A binder for this DUF1971 domain-containing protein has to solve a mixed chemical problem. The site is built largely from loops, with a few strand residues and a short helix, and its aromatic and aliphatic side chains lie among lysines, arginines and exposed backbone groups. Covering the nonpolar surface therefore means accommodating polar neighbours that are otherwise well served by water. All structures and outcomes described here are computed from a structural model, so they are plausible predictions that no experiment has checked.

Target sequence: MLKNLPADVRPYRRTPEFTESTIPKGLLKEHTTKPGVWGVIHVTQGLLEYRILATVPERHLLTPDKPGIVEPTVPHEVAPIGPVRFYVEFHAHPDVTQPSAESPA

Starting design, an 86-residue minibinder: NNSARRRAERELRRLRRVLRRFLRNARRGKYKRRRDALPFIRELRTFDDALDKYLLKQIQQVIDEFEEDGIAGARNMAAYLLAMIE

Predicted structure:
């Protein structure tokens, strides 16, 4: 897992907080963000397993002190380990998140 | 090319509007039964390859979670998707 986001991306939005009972099922199985979109998985309570499904697979235990970094287009999945609360903060280069001069995105 | 890019931007704006409307209506309790959200699901099916394949996959995931878990599943997945594209 990368230790830092690229210096040229910035946070632009976050999800609502999810629990073990509200987590979207699309996150429990192979999932990818759109190109150019990074994620930071913030656990606020409990434990969340984070699996990176790259050529060399990785497993990480996310905690309130250990967030997860999600690279664009890299397949991944998460699994609650008991009761959990977490959210995802999305990061992108401003060119990806800012609308054209003619319309807001 | 600029024409394809502008069409993609219009469709992305439409997707945001569709998701925002659904989430607002769900929050206000307007979906009493699963069938009340079928117009939303039909609207999601109108998006095409003007959007990139990663977004189309996420749209399909909202549909699939609706089919599996009804309004609650669609709501959770739609909230995630809207946050990613908003």
């Amino acid at each position: 897992m990368l230790k830092n986001l690229p210096a040229d991306v910035r946070p632009y939005r976050r999800t609502p907080e999810f629990t073990e009972s509200t987590i979207p099922k699309g996150l429990l199985k192979e999932h990818t963000t759109k190109p150019g979109v990074w994620g930071v998985i913030h656990v606020t309570q409990g434990l969340l397993e984070y699996r990176i499904l790259a050529t060399v697979p990785e497993r990480h235990l996310l905690t309130p002190d250990k967030p997860g970094i999600v690279e664009p287009t890299v397949p991944h999945e998460v699994a609650p380990i008991g009761p959990v609360r977490f959210y995802v903060e999305f990061h992108a280069h401003p060119d990806v998140t800012q609308p054209s001069a003619e319309s807001p995105a | 090319n600029n024409s394809a890019r502008r069409r993609a931007e219009r469709e992305l704006r439409r997707l945001r509007r569709v998701l925002r409307r659904f989430l607002r209506n769900a929050r206000r309790g307007k979906y009493k039964r699963r069938r009340d959200a079928l117009p939303f699901i039909r609207e999601l099916r109108t998006f095409d390859d003007a959007l990139d394949k990663y977004l189309l996959k996420q749209i399909q995931q909202v549909i699939d979670e609706f089919e599996e878990d009804g309004i609650a599943g669609a709501r959770n997945m739609a909230a995630y998707l809207l946050a990613m594209i908003e």

The binder meets the target through its third and fourth helices. On helix 3, Y54 rests against target K34 and P35, Q61 touches target G26, E65 hydrogen-bonds to the backbone of target K25 and G26, and E68 and D69 form salt bridges with that same K25. On helix 4, N76, M77 and A79 meet target T22, P24 and P16, respectively. Binder Y80 sits among target T15, F18, L27, H31 and F90, with binder A83 and M84 also reaching F90. The binder's last residue, E86, pairs with target R13.

R5Q+D69Q is predicted to weaken binding relative to the start. Binder position 5, in helix 1, has no steady target contact with either side chain. At position 69, glutamine still lies against target K25 but lacks the charge for a salt bridge, a plausible source of the loss. The starting sequence remains the working design, the best so far, on which each variant is built and against which it is judged.

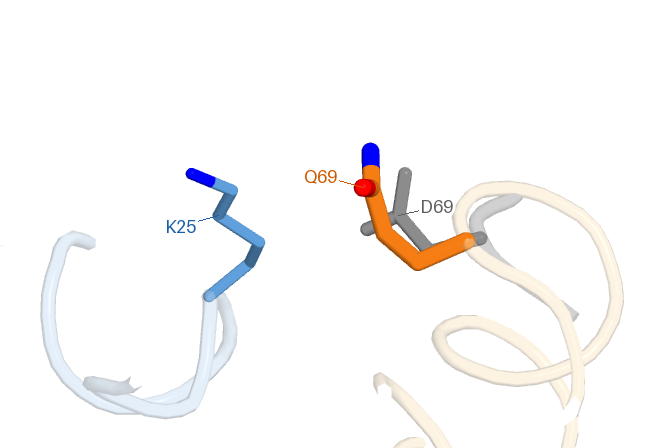
D69Q beside target K25, with the old side chain in gray, the new one in orange and the target in blue. Here and below, any dashes link polar atoms that lie close in one sampled model; some don't hold up in repeat predictions, and the text doesn't count them.

E65D+M84G ranks far lower. Binder M84 lies against target T33, K34 and F90 and makes a backbone hydrogen bond to target Y12, whereas glycine only grazes F90. Binder D65 keeps the hydrogen bond to the backbone of target K25 but not the one to G26. The binder shifts, and its D52 picks up a salt bridge with target K34. Stripping away the methionine's nonpolar bulk is a likely cost, although this variant cannot separate the two mutations.

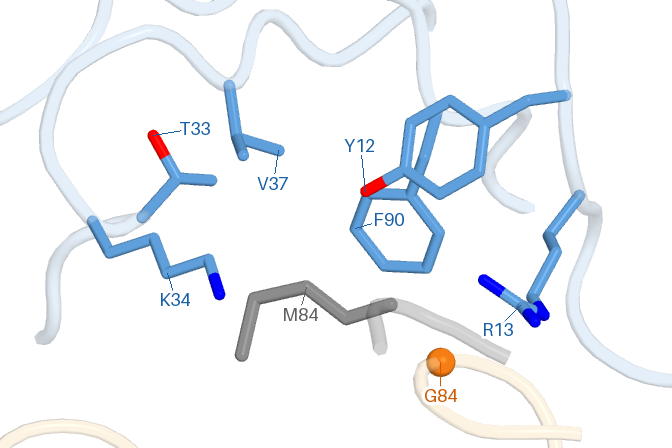
M84G with target Y12, T33, K34 and F90 nearby.

E65T+I85Y is expected to reduce affinity sharply. Threonine at binder position 65 only brushes target K25 and G26, and its short, branched side chain seems poorly shaped to accept their backbone hydrogen bonds. Binder Y85 reaches target K34, where isoleucine had no steady contact, and binder E68 gains a salt bridge with target K29. Against those additions, binder Y54, Q61 and N76 lose their packing with target K34, G26 and T22, respectively.

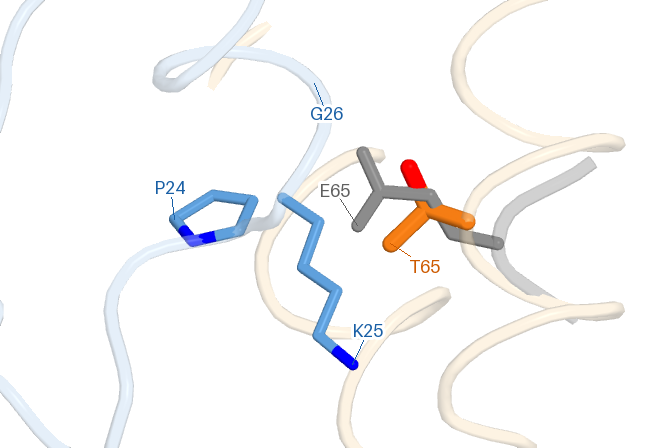
E65T next to target P24, K25 and G26.

A4L+P39E is predicted to improve binding, and both mutations enter the working design. They lie in binder helices 1 and 2, and neither position touches the target steadily before or after. Elsewhere, binder Q61 gains a hydrogen bond to target K29. Replacing a proline could make helix 2 more regular and so steady the scaffold, but the contacts do not explain the gain or show which mutation supplies it.

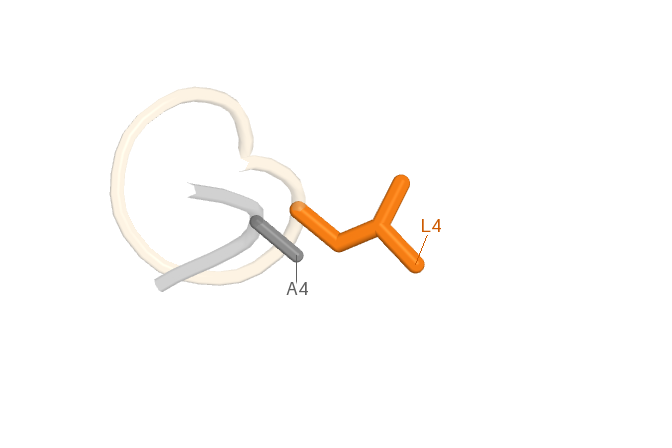
A4L on the binder, with no target residue close enough to be drawn.

N76S+M84W is predicted to impair binding severely. Serine preserves the hydrogen bond from binder position 76 to the backbone of target T22, while its packing moves to target P24. Tryptophan retains the methionine's partners and adds target V37, and binder D52 pairs with target K34. Helix 3, however, loses the hydrogen bonds from its Q58 to the backbone of target T32 and from its Q61 to target K29. The bulky ring may fit only at the expense of the neighbouring helix.

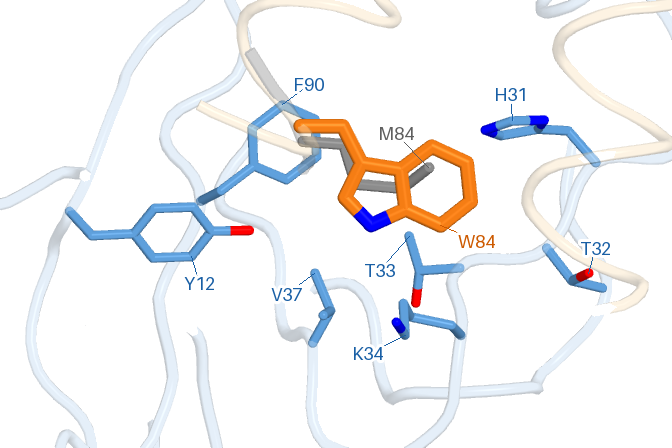
M84W among target Y12, T33, K34, V37 and F90.

Y80H+M84F ranks far below the working design, and the binder can no longer be placed reliably on the target. Before the change, binder Y80 contacts target T15, F18, L27 and F90, and binder M84 contacts target T33, K34 and F90. Histidine is smaller and more polar than tyrosine, and phenylalanine is more rigid than methionine, so the pair may spoil the fit around F90 from two directions.

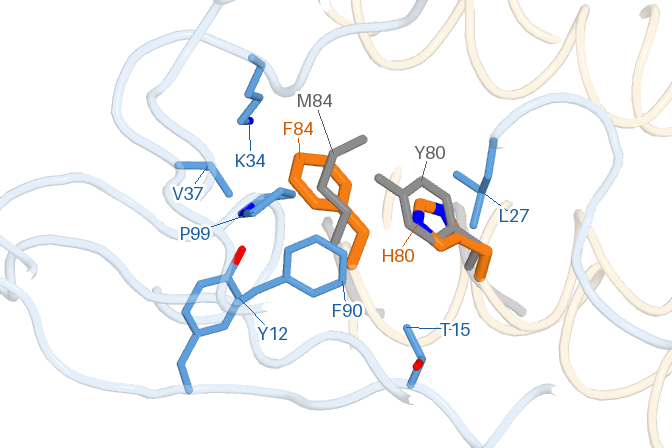
Y80H+M84F with target Y12, T15, L27, K34 and F90.

With Y54H+E65M, predicted binding is much weaker, and no dependable bound arrangement emerges. In the working design, binder Y54 covers target T32, K34, P35 and T73, a patch to which histidine would offer less surface. Methionine at binder position 65 has no carboxylate to accept hydrogen bonds from the backbone of target K25 and G26. Either change could loosen helix 3.

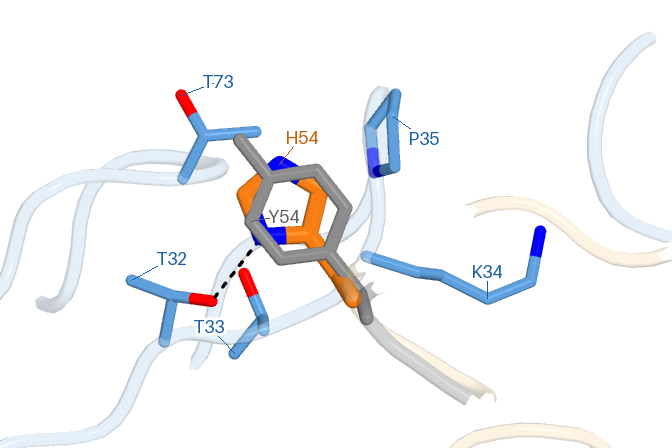
Y54H beside target T32, K34, P35 and T73.

A79L+M84V is expected to reduce affinity greatly. Leucine at binder position 79 touches target P16, just as alanine does, and finds no new partner. Valine at 84 holds on to target F90 alone, giving up T33, K34 and the backbone hydrogen bond to Y12. The hydrogen bonds of binder Q58 and Q61 also disappear. Valine probably lacks the reach this position needs, and its branching is generally unfavorable in a helix.

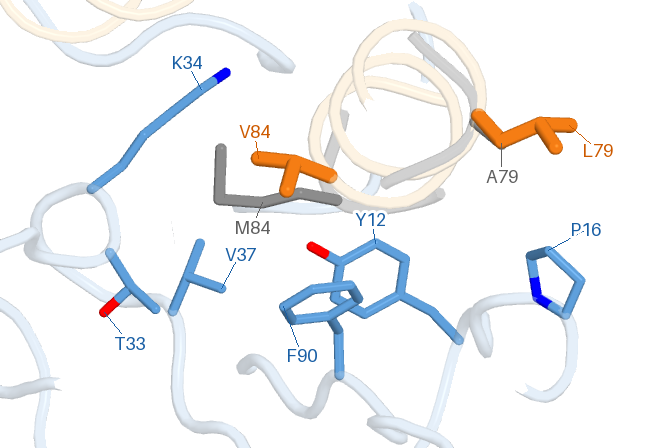
A79L+M84V with target P16, Y12, T33, K34 and F90.

A83L+E86G ranks much lower and leaves the binder's placement uncertain. Binder A83 sits against target T15 and F90, where there may be little room for more than a methyl group. Glycine at the binder's end removes the carboxylate that pairs with target R13. Crowding and the missing charge are both reasonable explanations, but there are no reliable new contacts to decide between them.

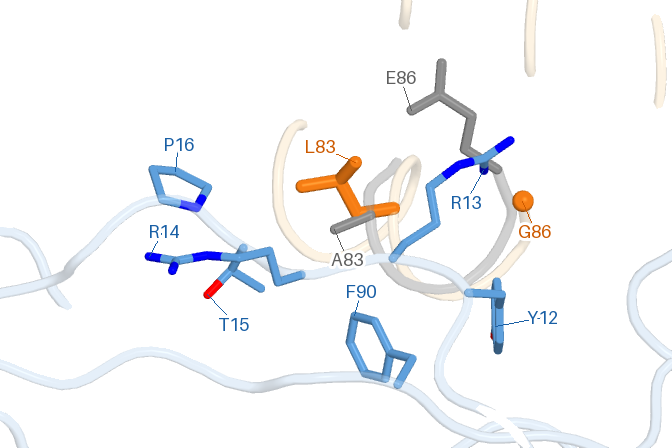
A83L+E86G near target R13, T15 and F90.

Q58N+E65D is predicted to strengthen binding, and both mutations join A4L+P39E in the working design. Each shortens a helix 3 side chain by one methylene while keeping its functional group. Binder N58 still hydrogen-bonds to the backbone of target T32, and binder D65 to the backbone of target K25 and G26, though it no longer touches P24. Binder Q61 trades its hydrogen bond with target K29 for one with the backbone of target E30, and binder D52 settles against target P35. Shorter side chains may make the same bonds with less loss of freedom. Since aspartate is acceptable here, M84G becomes the likelier cause of the drop with E65D+M84G.

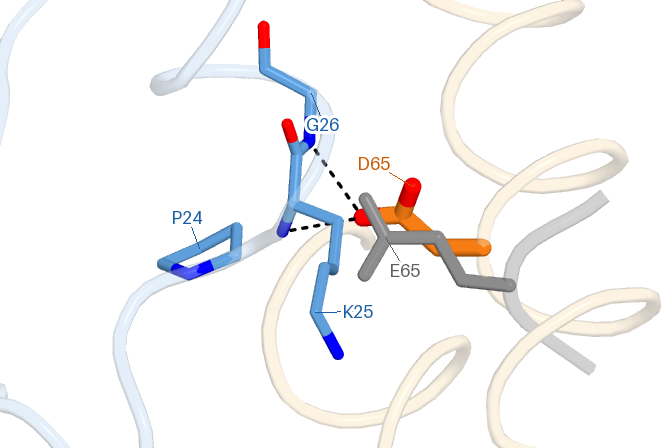
E65D alongside target P24, K25 and G26.

D69Y+M84W is predicted to weaken binding substantially. Tyrosine at binder position 69 leans on target K25 in place of the salt bridge. Tryptophan again spreads over more of the target, adding K34 and V37, while binder D52 and Q61 lose their new contacts with target P35 and E30. Both tryptophan variants thus gain local contacts and lose others farther away, although each carries a second mutation that could contribute.

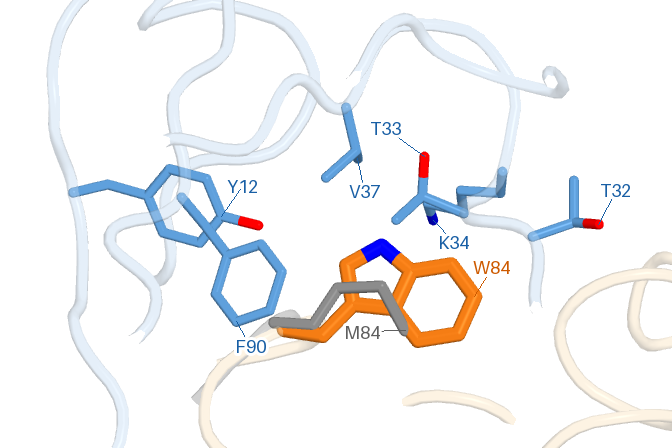
M84W surrounded by target Y12, T33, K34, V37 and F90.

M77H+A83L ranks far lower, with no trustworthy model of the complex. Histidine puts a polar ring where binder M77 offers a flexible, nonpolar surface to target P24. Leucine once more replaces the alanine facing target T15 and F90. That both A83L variants lose a defined placement suggests a tight space, though neither tests the mutation alone.

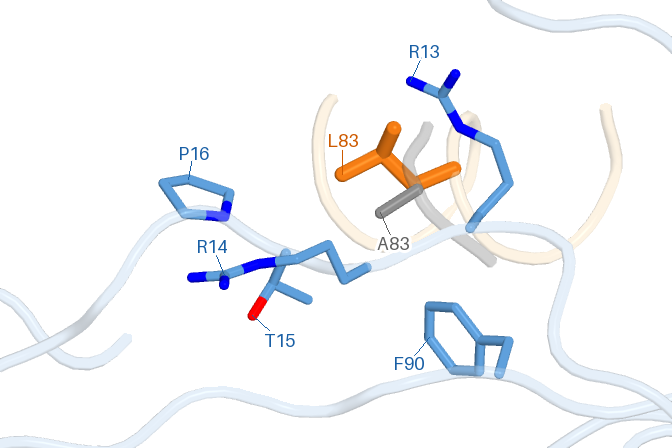
A83L facing target R13, T15, P16 and F90.

For N76M+Y80V, the expected reduction in affinity is large. Methionine at binder position 76 contacts target F18 and P24 but gives up the hydrogen bond to the backbone of T22. In the working design, binder Y80 spans target T15, F18, L27, H31, V88 and F90 and hydrogen-bonds to H31. Valine keeps only T15, F18 and L27, probably leaving the pocket underfilled. Added contacts elsewhere, such as binder M77 with target G26, do not make up the difference.

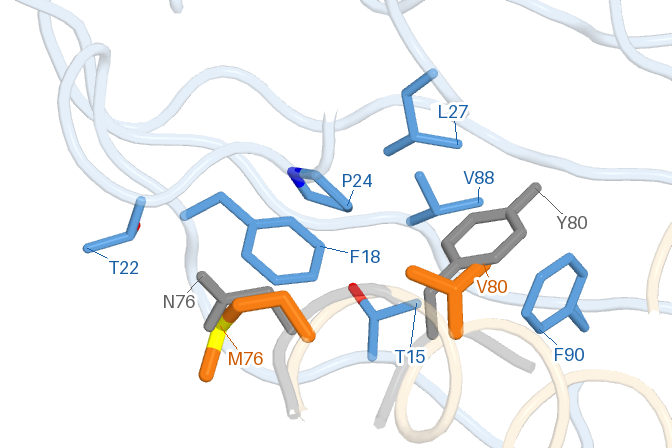
N76M+Y80V with target F18, T22, P24, L27 and F90.

N1L+Y80L is predicted to impair binding markedly. The binder's first residue makes no steady target contact in either form, which points to position 80. Leucine there touches target P24, L27, H31 and F90 but loses T15, F18, V88 and the hydrogen bond to H31, which bonds to binder N58 instead. Nonpolar character alone seems insufficient for a pocket that accommodates tyrosine's broad ring and polar tip.

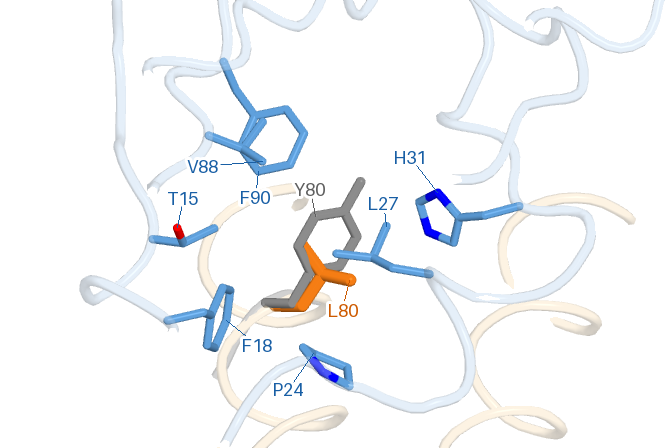
Y80L among target T15, F18, P24, L27, H31, V88 and F90.

D52S+E86F ranks much lower than the working design. Serine loses the contact between binder position 52 and target P35. Phenylalanine gives up the salt bridge with target R13 and lies against target Y12, V37, V96 and T97. The binder shifts, its Y54 leaving target P35 and T73 and its N58 losing the bond to target T32. The new aromatic contacts may be drawing the binder away from an arrangement that suits helix 3.

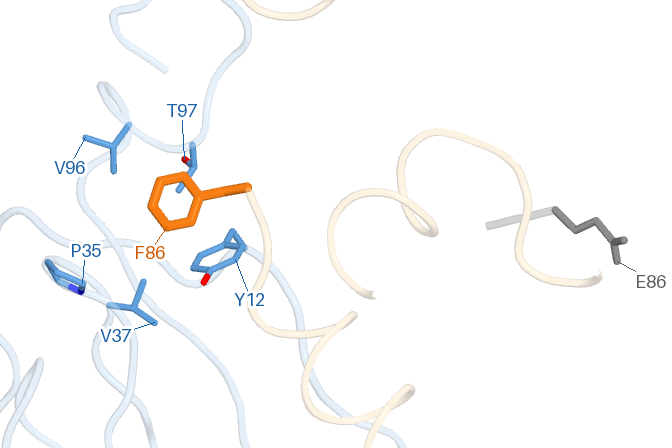
E86F with target Y12, P35, V37, V96 and T97, the old binder laid onto the new pose.

N1K+D65L is expected to lower affinity by a wide margin. Binder position 1 again has no steady target contact. Leucine at 65 still touches target K25 but cannot hydrogen-bond to the backbone of K25 and G26, and binder N76 loses its packing against target T22. Those backbone groups lie at the start of a short target helix, where a carboxylate is a natural cap, so covering them with hydrocarbon probably leaves them unsatisfied.

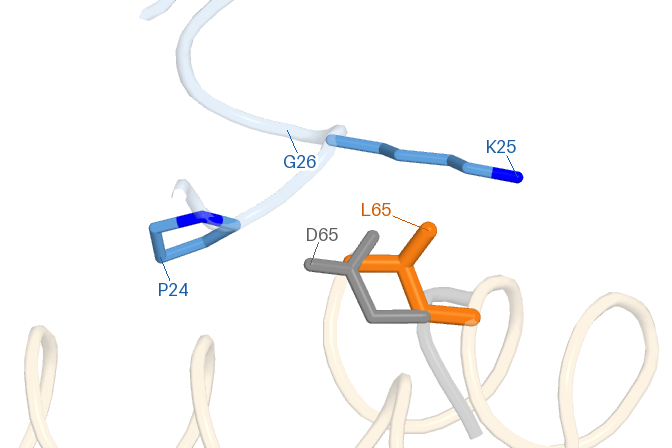
D65L next to target P24, K25 and G26.

L12F+D52T ranks far lower, and its position on the target is unresolved. Binder L12, in helix 1, has no steady target contact, and the binder's loop residue D52 touches only target P35. So modest a contact does not explain so large a loss. A bulkier residue in helix 1 or a branched one in the loop might disturb the binder's own fold.

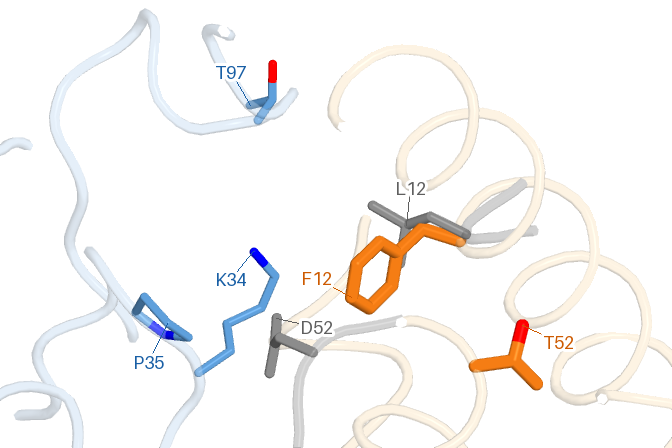
L12F+D52T with target K34, P35 and T97, the variant laid onto the earlier design's pose.

D65Y+M77L is predicted to weaken binding greatly, and yields no credible bound structure. Tyrosine replaces the small carboxylate at the backbone of target K25 and G26 with a large ring, while leucine changes the shape that binder position 77 presents to target P24. Loss of the cap would agree with the threonine, methionine and leucine variants at position 65, but M77L may share the blame.

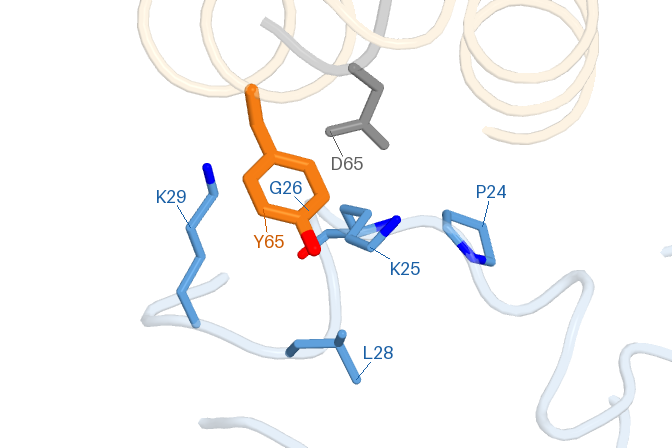
D65Y near target P24, K25, G26 and K29, the variant laid onto the earlier design's pose.

The best design overall is A4L+P39E+Q58N+E65D, which ranks far higher than the start and has a confidently predicted interface.

Final sequence: NNSLRRRAERELRRLRRVLRRFLRNARRGKYKRRRDALEFIRELRTFDDALDKYLLKNIQQVIDDFEEDGIAGARNMAAYLLAMIE

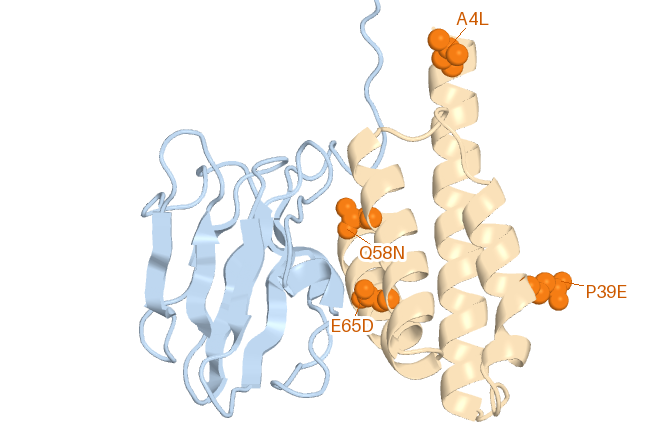
The whole final complex, with the target in pale blue, the binder in pale orange and the side chains that differ from the start as orange spheres.

The predictions favor a closely fitted, mostly nonpolar core on binder helix 4. It has tyrosine at 80 to fill the pocket around target F18, L27 and F90 and bond to H31, a small alanine at 83, and a long, flexible methionine at 84. Binder M77 on target P24 and binder N76 at the backbone of target T22 flank this core. On helix 3, the predictions favor polar groups that meet the target's backbone, above all a carboxylate at 65 for target K25 and G26, along with an amide at 58 for target T32, and the shorter pair of aspartate and asparagine ranks higher. Binder D52 and Y54 cover target P35, while acidic residues at binder positions 69 and 86 answer target K25 and R13. Away from the interface, binder L4 and E39 are worth keeping together.

Because the mutations come in pairs, each single-position preference is an inference. Within that limit, the predictions argue against removing the carboxylate at 65, shrinking 80, enlarging 83, putting either a short or an aromatic side chain at 84, and trading the outer salt bridges for extra nonpolar contact.